Fitting an antibody Fv to a charged helical face of YxiB

The site on YxiB, a protein from Bacilli, posed an awkward chemical problem: its helical surface mixed arginines with acidic, polar and aromatic side chains. Covering charged groups strips away their water, and a binder has to repay that cost.

The target sequence was: MHSEMLLHSVKADLHEKQEQIHQLKRVLHEIRQIKHDFSEAQHLIHRPHLNREAWRGTHAERFEDIREGMNKAYQQIKSDQVSGIIESIEGKIHSLEGDVYSIRRQITRIEHEIEKEKHKK

The starting Fv was: VH: QVQLVESGGGVVRPGRSLRLSCAASGFTLSSSDMNWVRQAPGKGLEWVAYINYDGSVKYYRDSVKGRFTISRDDSKNTLYLQMNSLRTEDTAVYYCARASDGDDDSDYFPGAMDVWGLGTTVTVSS VL: DIVMTQSPLSLSVTPGEPASISCRSSQSRSNSYSNFDLDWYLQKPGHSPQLLIYLGDILYSGVPDRFSGSGSGTEYTLKISRVEAEDVGVYYCMQALQFSPTFGQGTKLEIK

The predicted pose of the binder on its target:
Amino acid sequence: MHSEMLLHSVKADLHEKQEQIHQLKRVLHEIRQIKHDFSEAQHLIHRPHLNREAWRGTHAERFEDIREGMNKAYQQIKSDQVSGIIESIEGKIHSLEGDVYSIRRQITRIEHEIEKEKHKK
Amino acid sequence: QVQLVESGGGVVRPGRSLRLSCAASGFTLSSSDMNWVRQAPGKGLEWVAYINYDGSVKYYRDSVKGRFTISRDDSKNTLYLQMNSLRTEDTAVYYCARASDGDDDSDYFPGAMDVWGLGTTVTVSS
Amino acid sequence: DIVMTQSPLSLSVTPGEPASISCRSSQSRSNSYSNFDLDWYLQKPGHSPQLLIYLGDILYSGVPDRFSGSGSGTEYTLKISRVEAEDVGVYYCMQALQFSPTFGQGTKLEIK
């Protein structure tokens, strides 16, 4: 009776952690797609190409400054922010997988104790 | 009748590759977590790699990470170990081992390694 | 990075007498789930390893009840109440507290 209530509680915790892993893997897939899309779109920062003979003076310099700033912001989002989020999610998934492994072994112990009690009756 | 049989071992030079196979019979591979464990000549047991029952979780010892890949093909009831960039310290008998099966519900405990293959020998030498 | 240390590394026993093998881990489990994540294996000469005891003290099916396991935290013990000739081989403990399991170095059991 008490061991069976514990088993139910531990199995519920197992299922909760497995659902968390499933959700995080789904999010990770989407974020990796976003990172890929950012990488594919990065070349658009360099368009249109400025013709040096037609584009001169203060306006051309400001446009190139803006383009340089956009490229730096783009790299920061891709390399610092998105990659950092990916690494954090991967770390959490690893931790949860370890918990699931431990819980699966504990369930076997509890089931063994339940069977042992049945045989004593 | 429950049996694991490894194959694919041999003698190779450093830097080369081998693919080990582990054929399961008498049980369905898809219900079990699986391991590779090795034993260098005259030495003790050393865990190498783990794969869970659906292949979604894989782990490796640090010294083989990036070089070895564990995989399973449940339709062929076969476990694999792809070993690339082999080194002399990889010389060992390689065992595949089934983690113990509990209840047949998915995602519960697979247990300790209760079924072991006969082993296949890998020798990496010049 | 858990190191498993077995003691003794070699053991010579008169048939019918008891034997005891200890296994110490460099770390213990810190979560609320059991710290009985230690398994014992026997490798008989010329054979593959075989499971004896799992989760610290549960005998695997078909293992004689003269084998027993105990321990908790960082210290675990395998006992054989009366050693028989078929018990010859190398005994290994293995920690399963983390995904990277590690074996002890082995204890060779011989008959006097």

All structures and effects on binding described here were computed, not measured. Binder residues carry HC or LC for heavy or light chain, unprefixed residues belong to the target, and numbering runs sequentially along each chain.

At the start, LC Asp37 and LC Asp39 formed salt bridges with Arg105, LC Asp57 with Arg109, and HC Asp33 with Arg104. LC Leu55 lay across Arg105, Thr108 and Arg109, while HC Tyr50 and LC Phe99 rested against Tyr101.

Round 1 tried HC p.Tyr50Trp / LC p.Asp37Trp / LC p.Ile58Thr, and according to the prediction, this variant bound worse than the start, which remained the running best. It could not be placed reliably, so its contacts were unknown. Losing the carboxylate at Arg105 was a plausible cost, as were crowding Tyr101 and shrinking the side chain against His112.

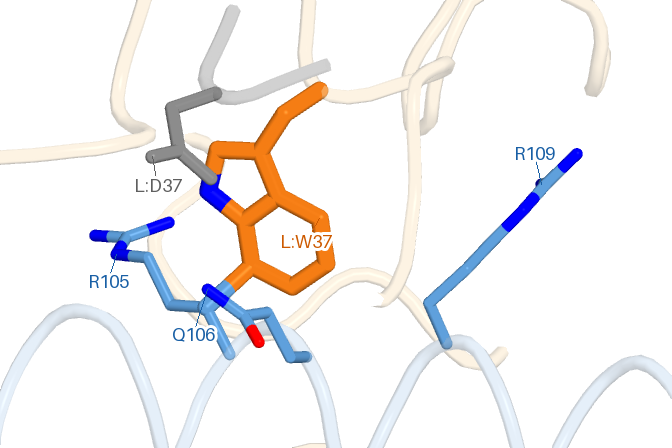
LC p.Asp37Trp is shown near Arg105, Gln106 and Arg109, with the old side chain gray, the new one orange and target residues blue. These views use one predicted model apiece and draw its polar contacts as dashes; a bond that most other predictions lack is treated as absent in the text.

In round 2, introducing LC p.Asn31Gly / LC p.Ser32Arg / LC p.Ala96Gly increased predicted affinity, and the edits were kept. In CDR-L1, LC Arg32 reached Ser9 with a hydrogen bond, where the serine had made no lasting contact. The glycines gave up a faint touch on Ser102 and packing against Arg105. Longer reach or added backbone freedom may have helped.

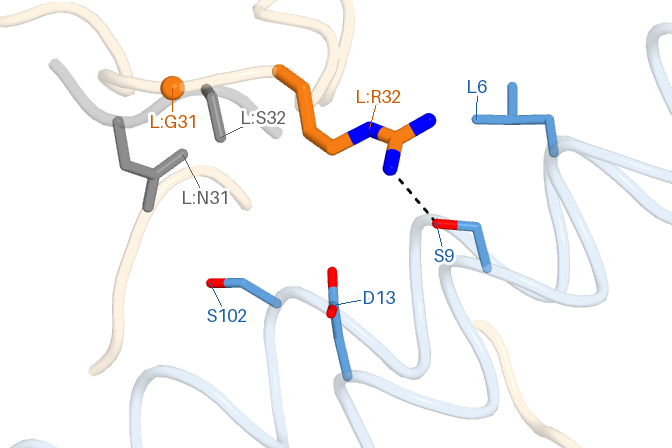
LC p.Ser32Arg / LC p.Asn31Gly is shown with Leu6, Ser9, Asp13 and Ser102.

Round 3 brought HC p.Pro110Thr / LC p.Ser34Met / LC p.Leu55Tyr / LC p.Gly96Thr, which in this model appeared to leave the Fv far worse at binding, and was dropped. No dependable pose emerged. LC Leu55 and LC Gly96 had both sat near Arg105, so larger replacements may have crowded it.

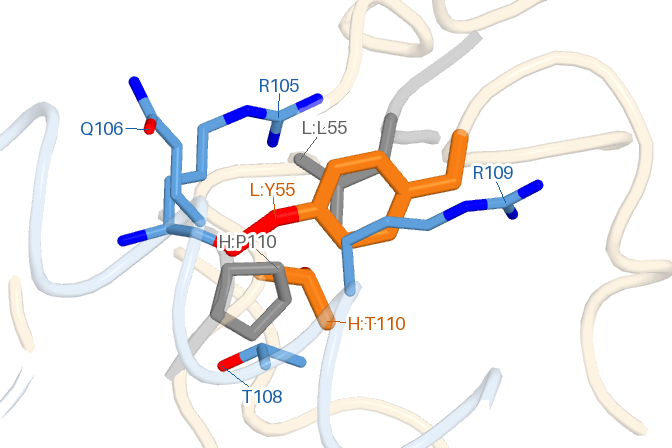
LC p.Leu55Tyr / HC p.Pro110Thr is shown with Arg105, Gln106, Thr108 and Arg109.

The round 4 variant, HC p.Tyr59Met / HC p.Pro110Tyr / LC p.Arg32Tyr / LC p.Phe36Lys, was predicted to bind better and became the running best. LC Tyr32 exchanged the Ser9 hydrogen bond for nonpolar contact with Leu6 and Val10, and HC Tyr110 in CDR-H3 preserved a backbone hydrogen bond to Arg105. HC Met59 stayed against Glu97 but lost the hydrogen bond there and the His94 contact. LC Lys36 put positive charge beside Arg109, and LC Tyr33 left Ile103. The new packing may have outweighed these apparent costs, but no edit was isolated.

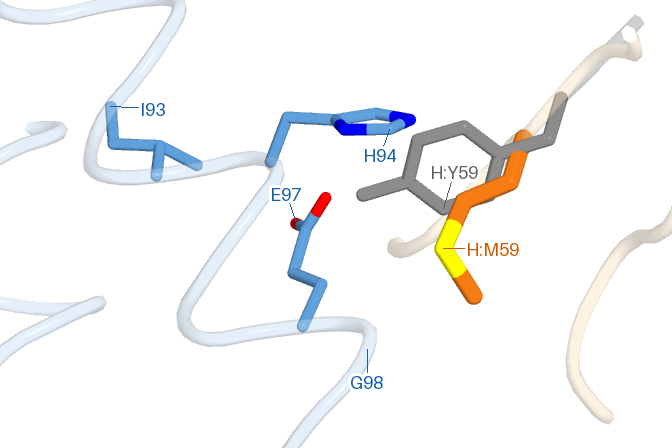
HC p.Tyr59Met is shown with Ile93, His94, Glu97 and Gly98.

Introducing HC p.Tyr108Leu / HC p.Phe109Arg / LC p.Ile58Ala in round 5 sharply decreased computed affinity, so the running best stood. The HC aromatics had only grazed the target around Thr108, whereas LC Ile58 had leaned on His112. Without a trustworthy pose, lost packing and an extra cation near an arginine-rich helix were only possible explanations.

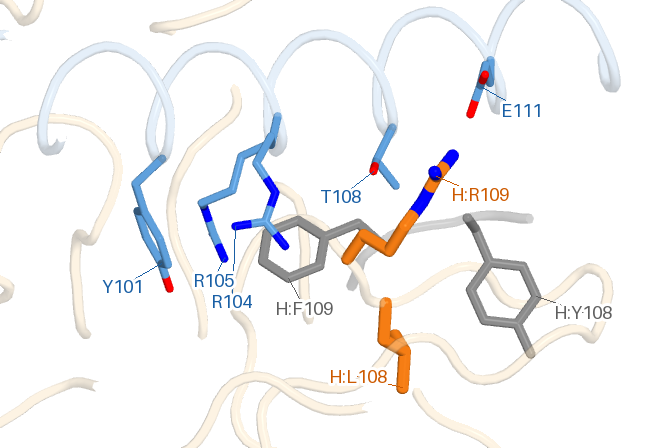
HC p.Tyr108Leu / HC p.Phe109Arg is laid onto the earlier design's pose near Arg104, Arg105, Thr108 and Glu111.

In round 6, HC p.Met59Tyr / LC p.Tyr32Lys appeared to leave the modelled Fv worse at binding and was discarded. HC Tyr59 hydrogen-bonded to His94 and Glu97, and LC Lys32 traded Leu6 and Val10 for a salt bridge to Asp13. The pose shifted, adding contacts that included HC Asp107 with Lys11. These gains did not explain the decline, although exposed polar pairs often barely repay their desolvation.

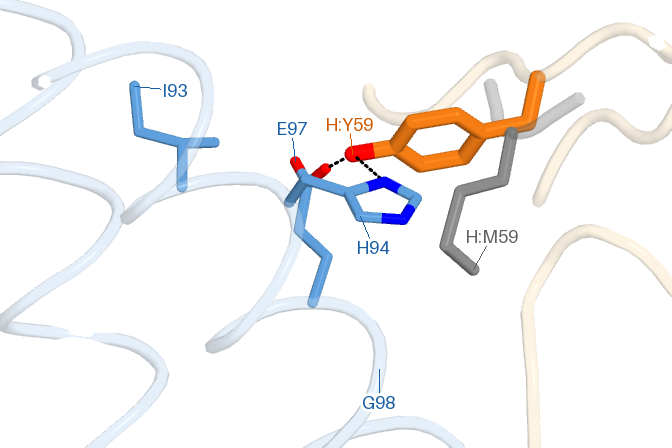
HC p.Met59Tyr is shown with Ile93, His94, Glu97 and Gly98.

Round 7 combined HC p.Met59Tyr / HC p.Asp101Gln / LC p.Phe99Gln, which was predicted to bind worse than the running best and was not kept. HC Tyr59 again bonded to Glu97, and HC position 101 stayed marginal to Arg104. In CDR-L3, LC Gln99 replaced packing on Gly98 and Tyr101 with a hydrogen bond to His94, while LC Tyr32 slipped off Leu6. Glycine leaves a flat patch on a helix, which a phenyl ring probably covered better.

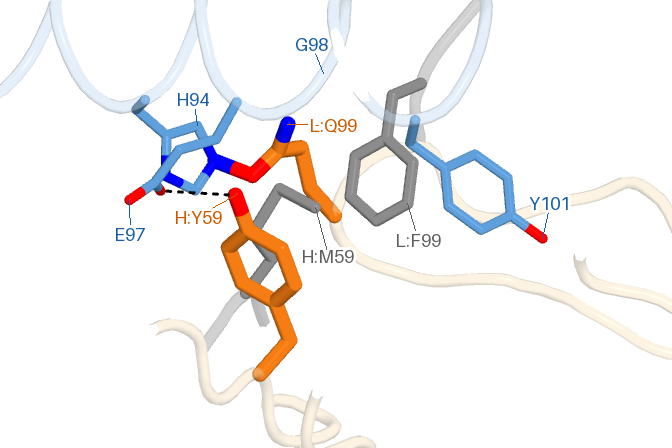
HC p.Met59Tyr / LC p.Phe99Gln is shown with His94, Glu97, Gly98 and Tyr101.

Introducing HC p.Ala112Tyr / LC p.Lys36Asp in round 8 decreased predicted affinity, and neither edit survived. Reversing the charge removed a likely repulsion from Arg109, but the short aspartate formed no salt bridge and lost the lysine's packing. HC Tyr112 only skimmed Arg105, like the alanine. HC Tyr108 gained contact with Lys11 and Ile107, yet LC Leu55 came off Arg105, perhaps the costlier change.

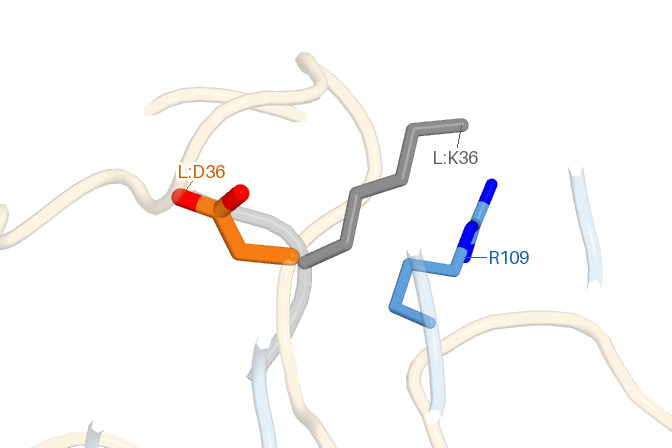
LC p.Lys36Asp is shown with Arg109.

In round 9, HC p.Tyr110Ile / LC p.Gly31Asn / LC p.Tyr32Gly / LC p.Leu38Val appeared to leave modelled binding about the same, so the running best stayed. HC Ile110 kept the backbone bond to Arg105. LC Gly32 lost Leu6 and Val10, while LC Arg29 settled against Gln106. The LC Tyr32 packing therefore seemed dispensable, or at least replaceable.

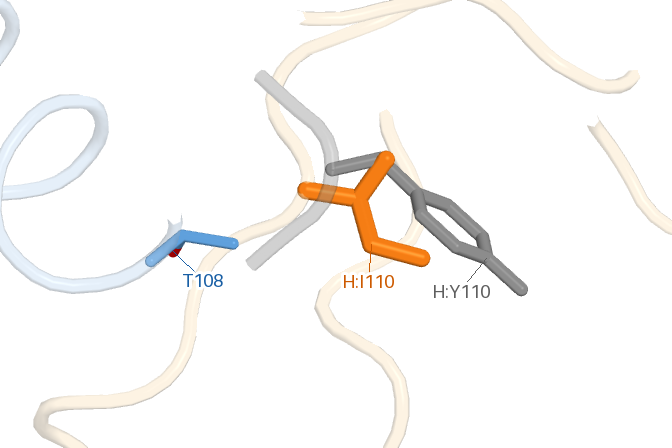
HC p.Tyr110Ile is shown with Thr108.

Round 10 tested LC p.Arg29Leu / LC p.Tyr32Arg, which according to the prediction bound far worse and was rejected. LC Leu29 could not keep the hydrogen bond to Ser102, and LC Arg32 left Leu6 and Val10 to hover near Gln106. Neighboring loop residues gained backbone bonds to Gln106, but LC Phe99 lost Gly98. Since LC Arg32 had featured in an earlier improvement, suspicion fell on the leucine or the combination.

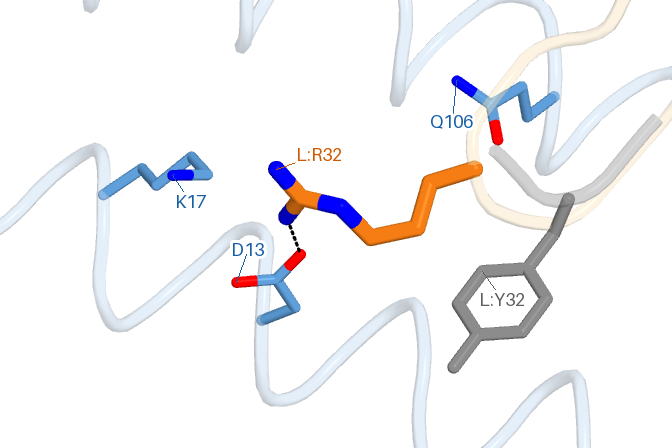
LC p.Tyr32Arg is shown with Asp13, Lys17 and Gln106, with the old binder laid onto the new pose.

Introducing HC p.Asp101Asn / LC p.Pro101Leu in round 11 increased computed affinity, giving a new running best. LC Leu101 packed against the target's Tyr101, which the proline had not engaged. HC Asn101 lost a marginal contact with Arg104, and both the HC Asp33 salt bridge to Arg104 and the HC Ser56 backbone bond to Lys25 disappeared. Burying more of the tyrosine ring was the likeliest benefit, though the edits were never separated.

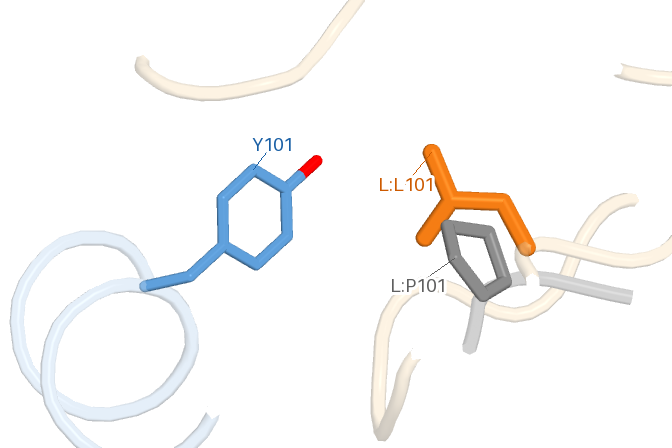
LC p.Pro101Leu is shown with the target's Tyr101.

Round 12 brought HC p.Asp104Gly / HC p.Tyr110Gly / LC p.Arg29Asn / LC p.Ser34Gly, which in this model seemed to leave binding no better or worse, and was not adopted. By then HC Tyr110 lay against Tyr101, Arg104, Arg105 and Thr108; glycine kept only the backbone bond to Arg105. The other replaced residues had made little or no contact. Either the ring contributed less than it seemed to, or the restored HC Asp33 salt bridge and new LC Tyr33 packing on Leu6 compensated.

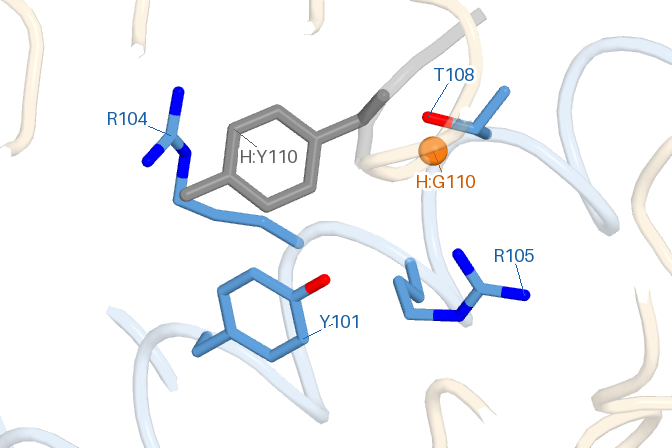
HC p.Tyr110Gly is shown with Tyr101, Arg104, Arg105 and Thr108.

The round 13 variant, LC p.Asp37Ser / LC p.Ile58Leu / LC p.Phe99Tyr, was predicted to bind far worse and was set aside. LC Ser37 lost the salt bridge and packing with Arg105, plausibly leaving a covered charge poorly compensated. LC Tyr99 lost Tyr101 and scarcely met Gly98, suggesting that its hydroxyl did not fit. LC Leu58 still lay against His112, making it the weaker suspect.

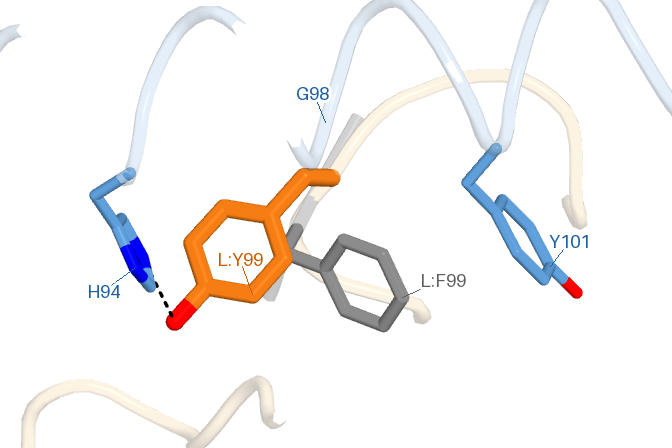
LC p.Phe99Tyr is shown with His94, Gly98 and Tyr101.

Introducing HC p.Met59Tyr / HC p.Tyr110Ile / LC p.Lys36Phe / LC p.Leu101Ala in round 14 greatly decreased predicted affinity, leaving the running best in place. LC Ala101 and HC Ile110 both lost contact with Tyr101, and LC Leu97 lost its backbone bond to Ser102. HC Phe109 moved onto Tyr101, Arg104 and Arg105, HC Tyr59 bonded to Glu97, and LC Phe36 packed against Arg109, evidently without making up the difference. Given that round 9 had tolerated HC Ile110, shortening LC Leu101 or restoring HC Tyr59 seemed likelier causes.

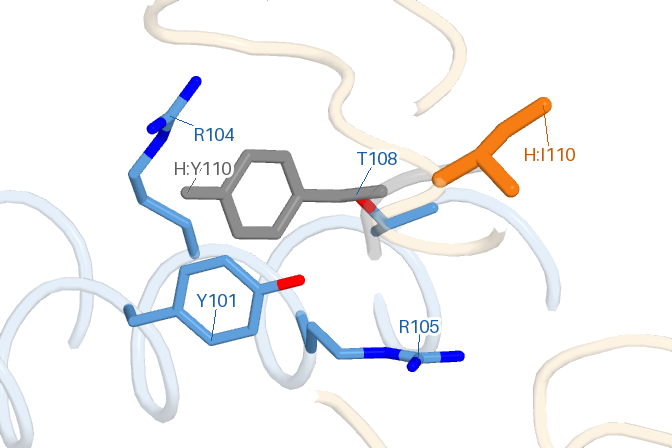
HC p.Tyr110Ile is shown with Tyr101, Arg104, Arg105 and Thr108.

In round 15, HC p.Gly111Val / LC p.Leu55Asp / LC p.Asp57Tyr appeared to leave the modelled Fv far worse at binding and was dropped. Its placement was too uncertain to assign contacts. CDR-L2 had given up both its nonpolar cover for the arginine stems and its salt-bridge partner for Arg109, and a relocated carboxylate was apparently no substitute. The valine might also have crowded Tyr101 or Arg105.

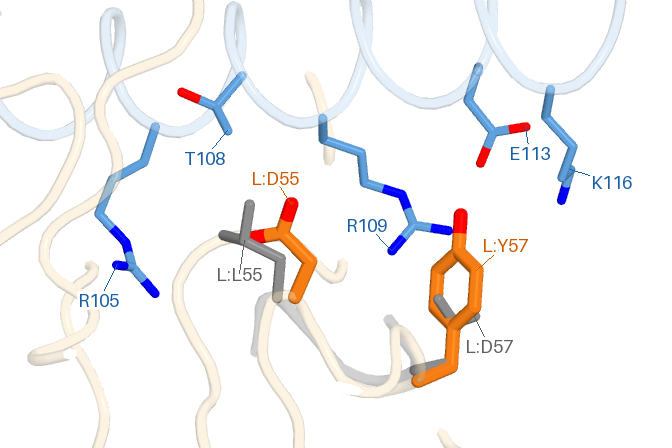
LC p.Leu55Asp / LC p.Asp57Tyr is laid onto the earlier design's pose near Arg105, Thr108, Arg109 and Glu113.

Round 16 tried HC p.Ala112Trp / LC p.Lys36Gln, which was predicted to bind much like the running best and was not carried forward. The tryptophan reached Thr108, and the glutamine removed the like charge beside Arg109. CDR-L3 gained contacts with Tyr101 and Ser102, but HC Tyr110 stopped packing against Arg105, so gains and losses may have cancelled.

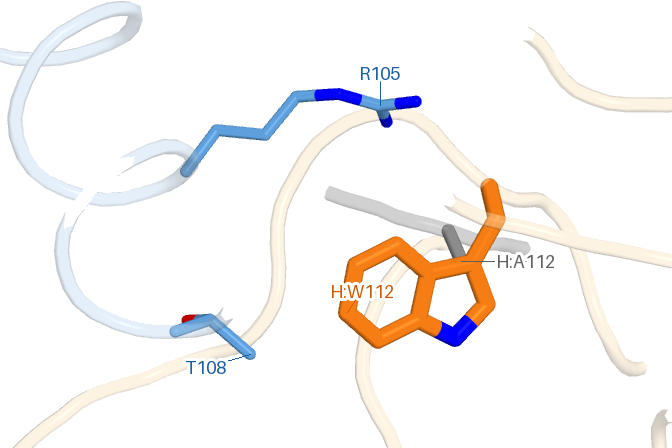
HC p.Ala112Trp is shown with Arg105 and Thr108.

Introducing HC p.Ser56Tyr / HC p.Ser106Asn / HC p.Tyr110Arg / LC p.Tyr33Asn in round 17 decreased computed affinity, and the set was discarded. HC Arg110 kept the backbone bond to Arg105 but placed its charge against Arg104, so repulsion was a reasonable suspect even though the HC Asp33 salt bridge returned. LC Asn33 also lost packing on Gln106, and LC Leu97 its bond to Ser102. Neither serine replacement gained a firm contact.

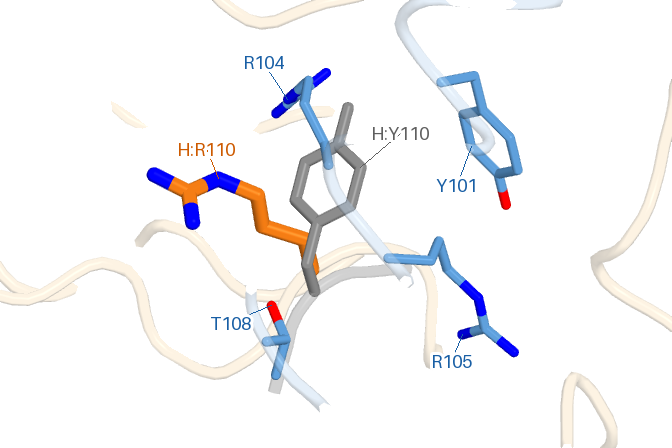
HC p.Tyr110Arg is shown with Tyr101, Arg104, Arg105 and Thr108.

The overall best was the round 11 design, predicted to bind far better than the start, with moderate confidence in its interface. It carried HC p.Tyr59Met / HC p.Asp101Asn / HC p.Pro110Tyr / LC p.Asn31Gly / LC p.Ser32Tyr / LC p.Phe36Lys / LC p.Ala96Gly / LC p.Pro101Leu.

Its sequence was: VH: QVQLVESGGGVVRPGRSLRLSCAASGFTLSSSDMNWVRQAPGKGLEWVAYINYDGSVKMYRDSVKGRFTISRDDSKNTLYLQMNSLRTEDTAVYYCARASNGDDDSDYFYGAMDVWGLGTTVTVSS VL: DIVMTQSPLSLSVTPGEPASISCRSSQSRSGYYSNKDLDWYLQKPGHSPQLLIYLGDILYSGVPDRFSGSGSGTEYTLKISRVEAEDVGVYYCMQGLQFSLTFGQGTKLEIK

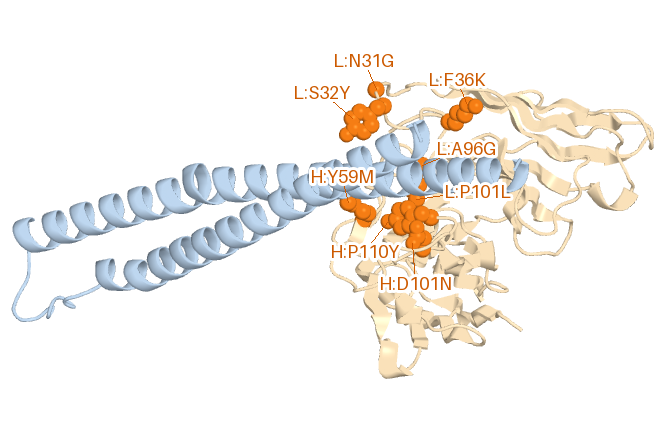
The whole final complex is shown with the target pale blue, the binder pale orange and side chains that differ from the start as orange spheres.

Although every edit came in a group, the predictions favored a consistent arrangement. Arg105 and Arg109 were met by carboxylates at LC positions 37, 39 and 57, with LC Leu55 lying alongside and LC Ile58 against His112. Around Gly98 and Tyr101, they favored hydrophobic cover from LC Phe99, LC Leu101 and HC Tyr50, with methionine rather than tyrosine at HC position 59 beside His94 and Glu97. HC position 110 kept its backbone bond with very different side chains, and LC position 32 also tolerated some variety. The predictions argued against removing those carboxylates, making the nonpolar contacts polar or bulkier, adding arginine to CDR-H3 near Arg104, and trading packing for exposed hydrogen bonds.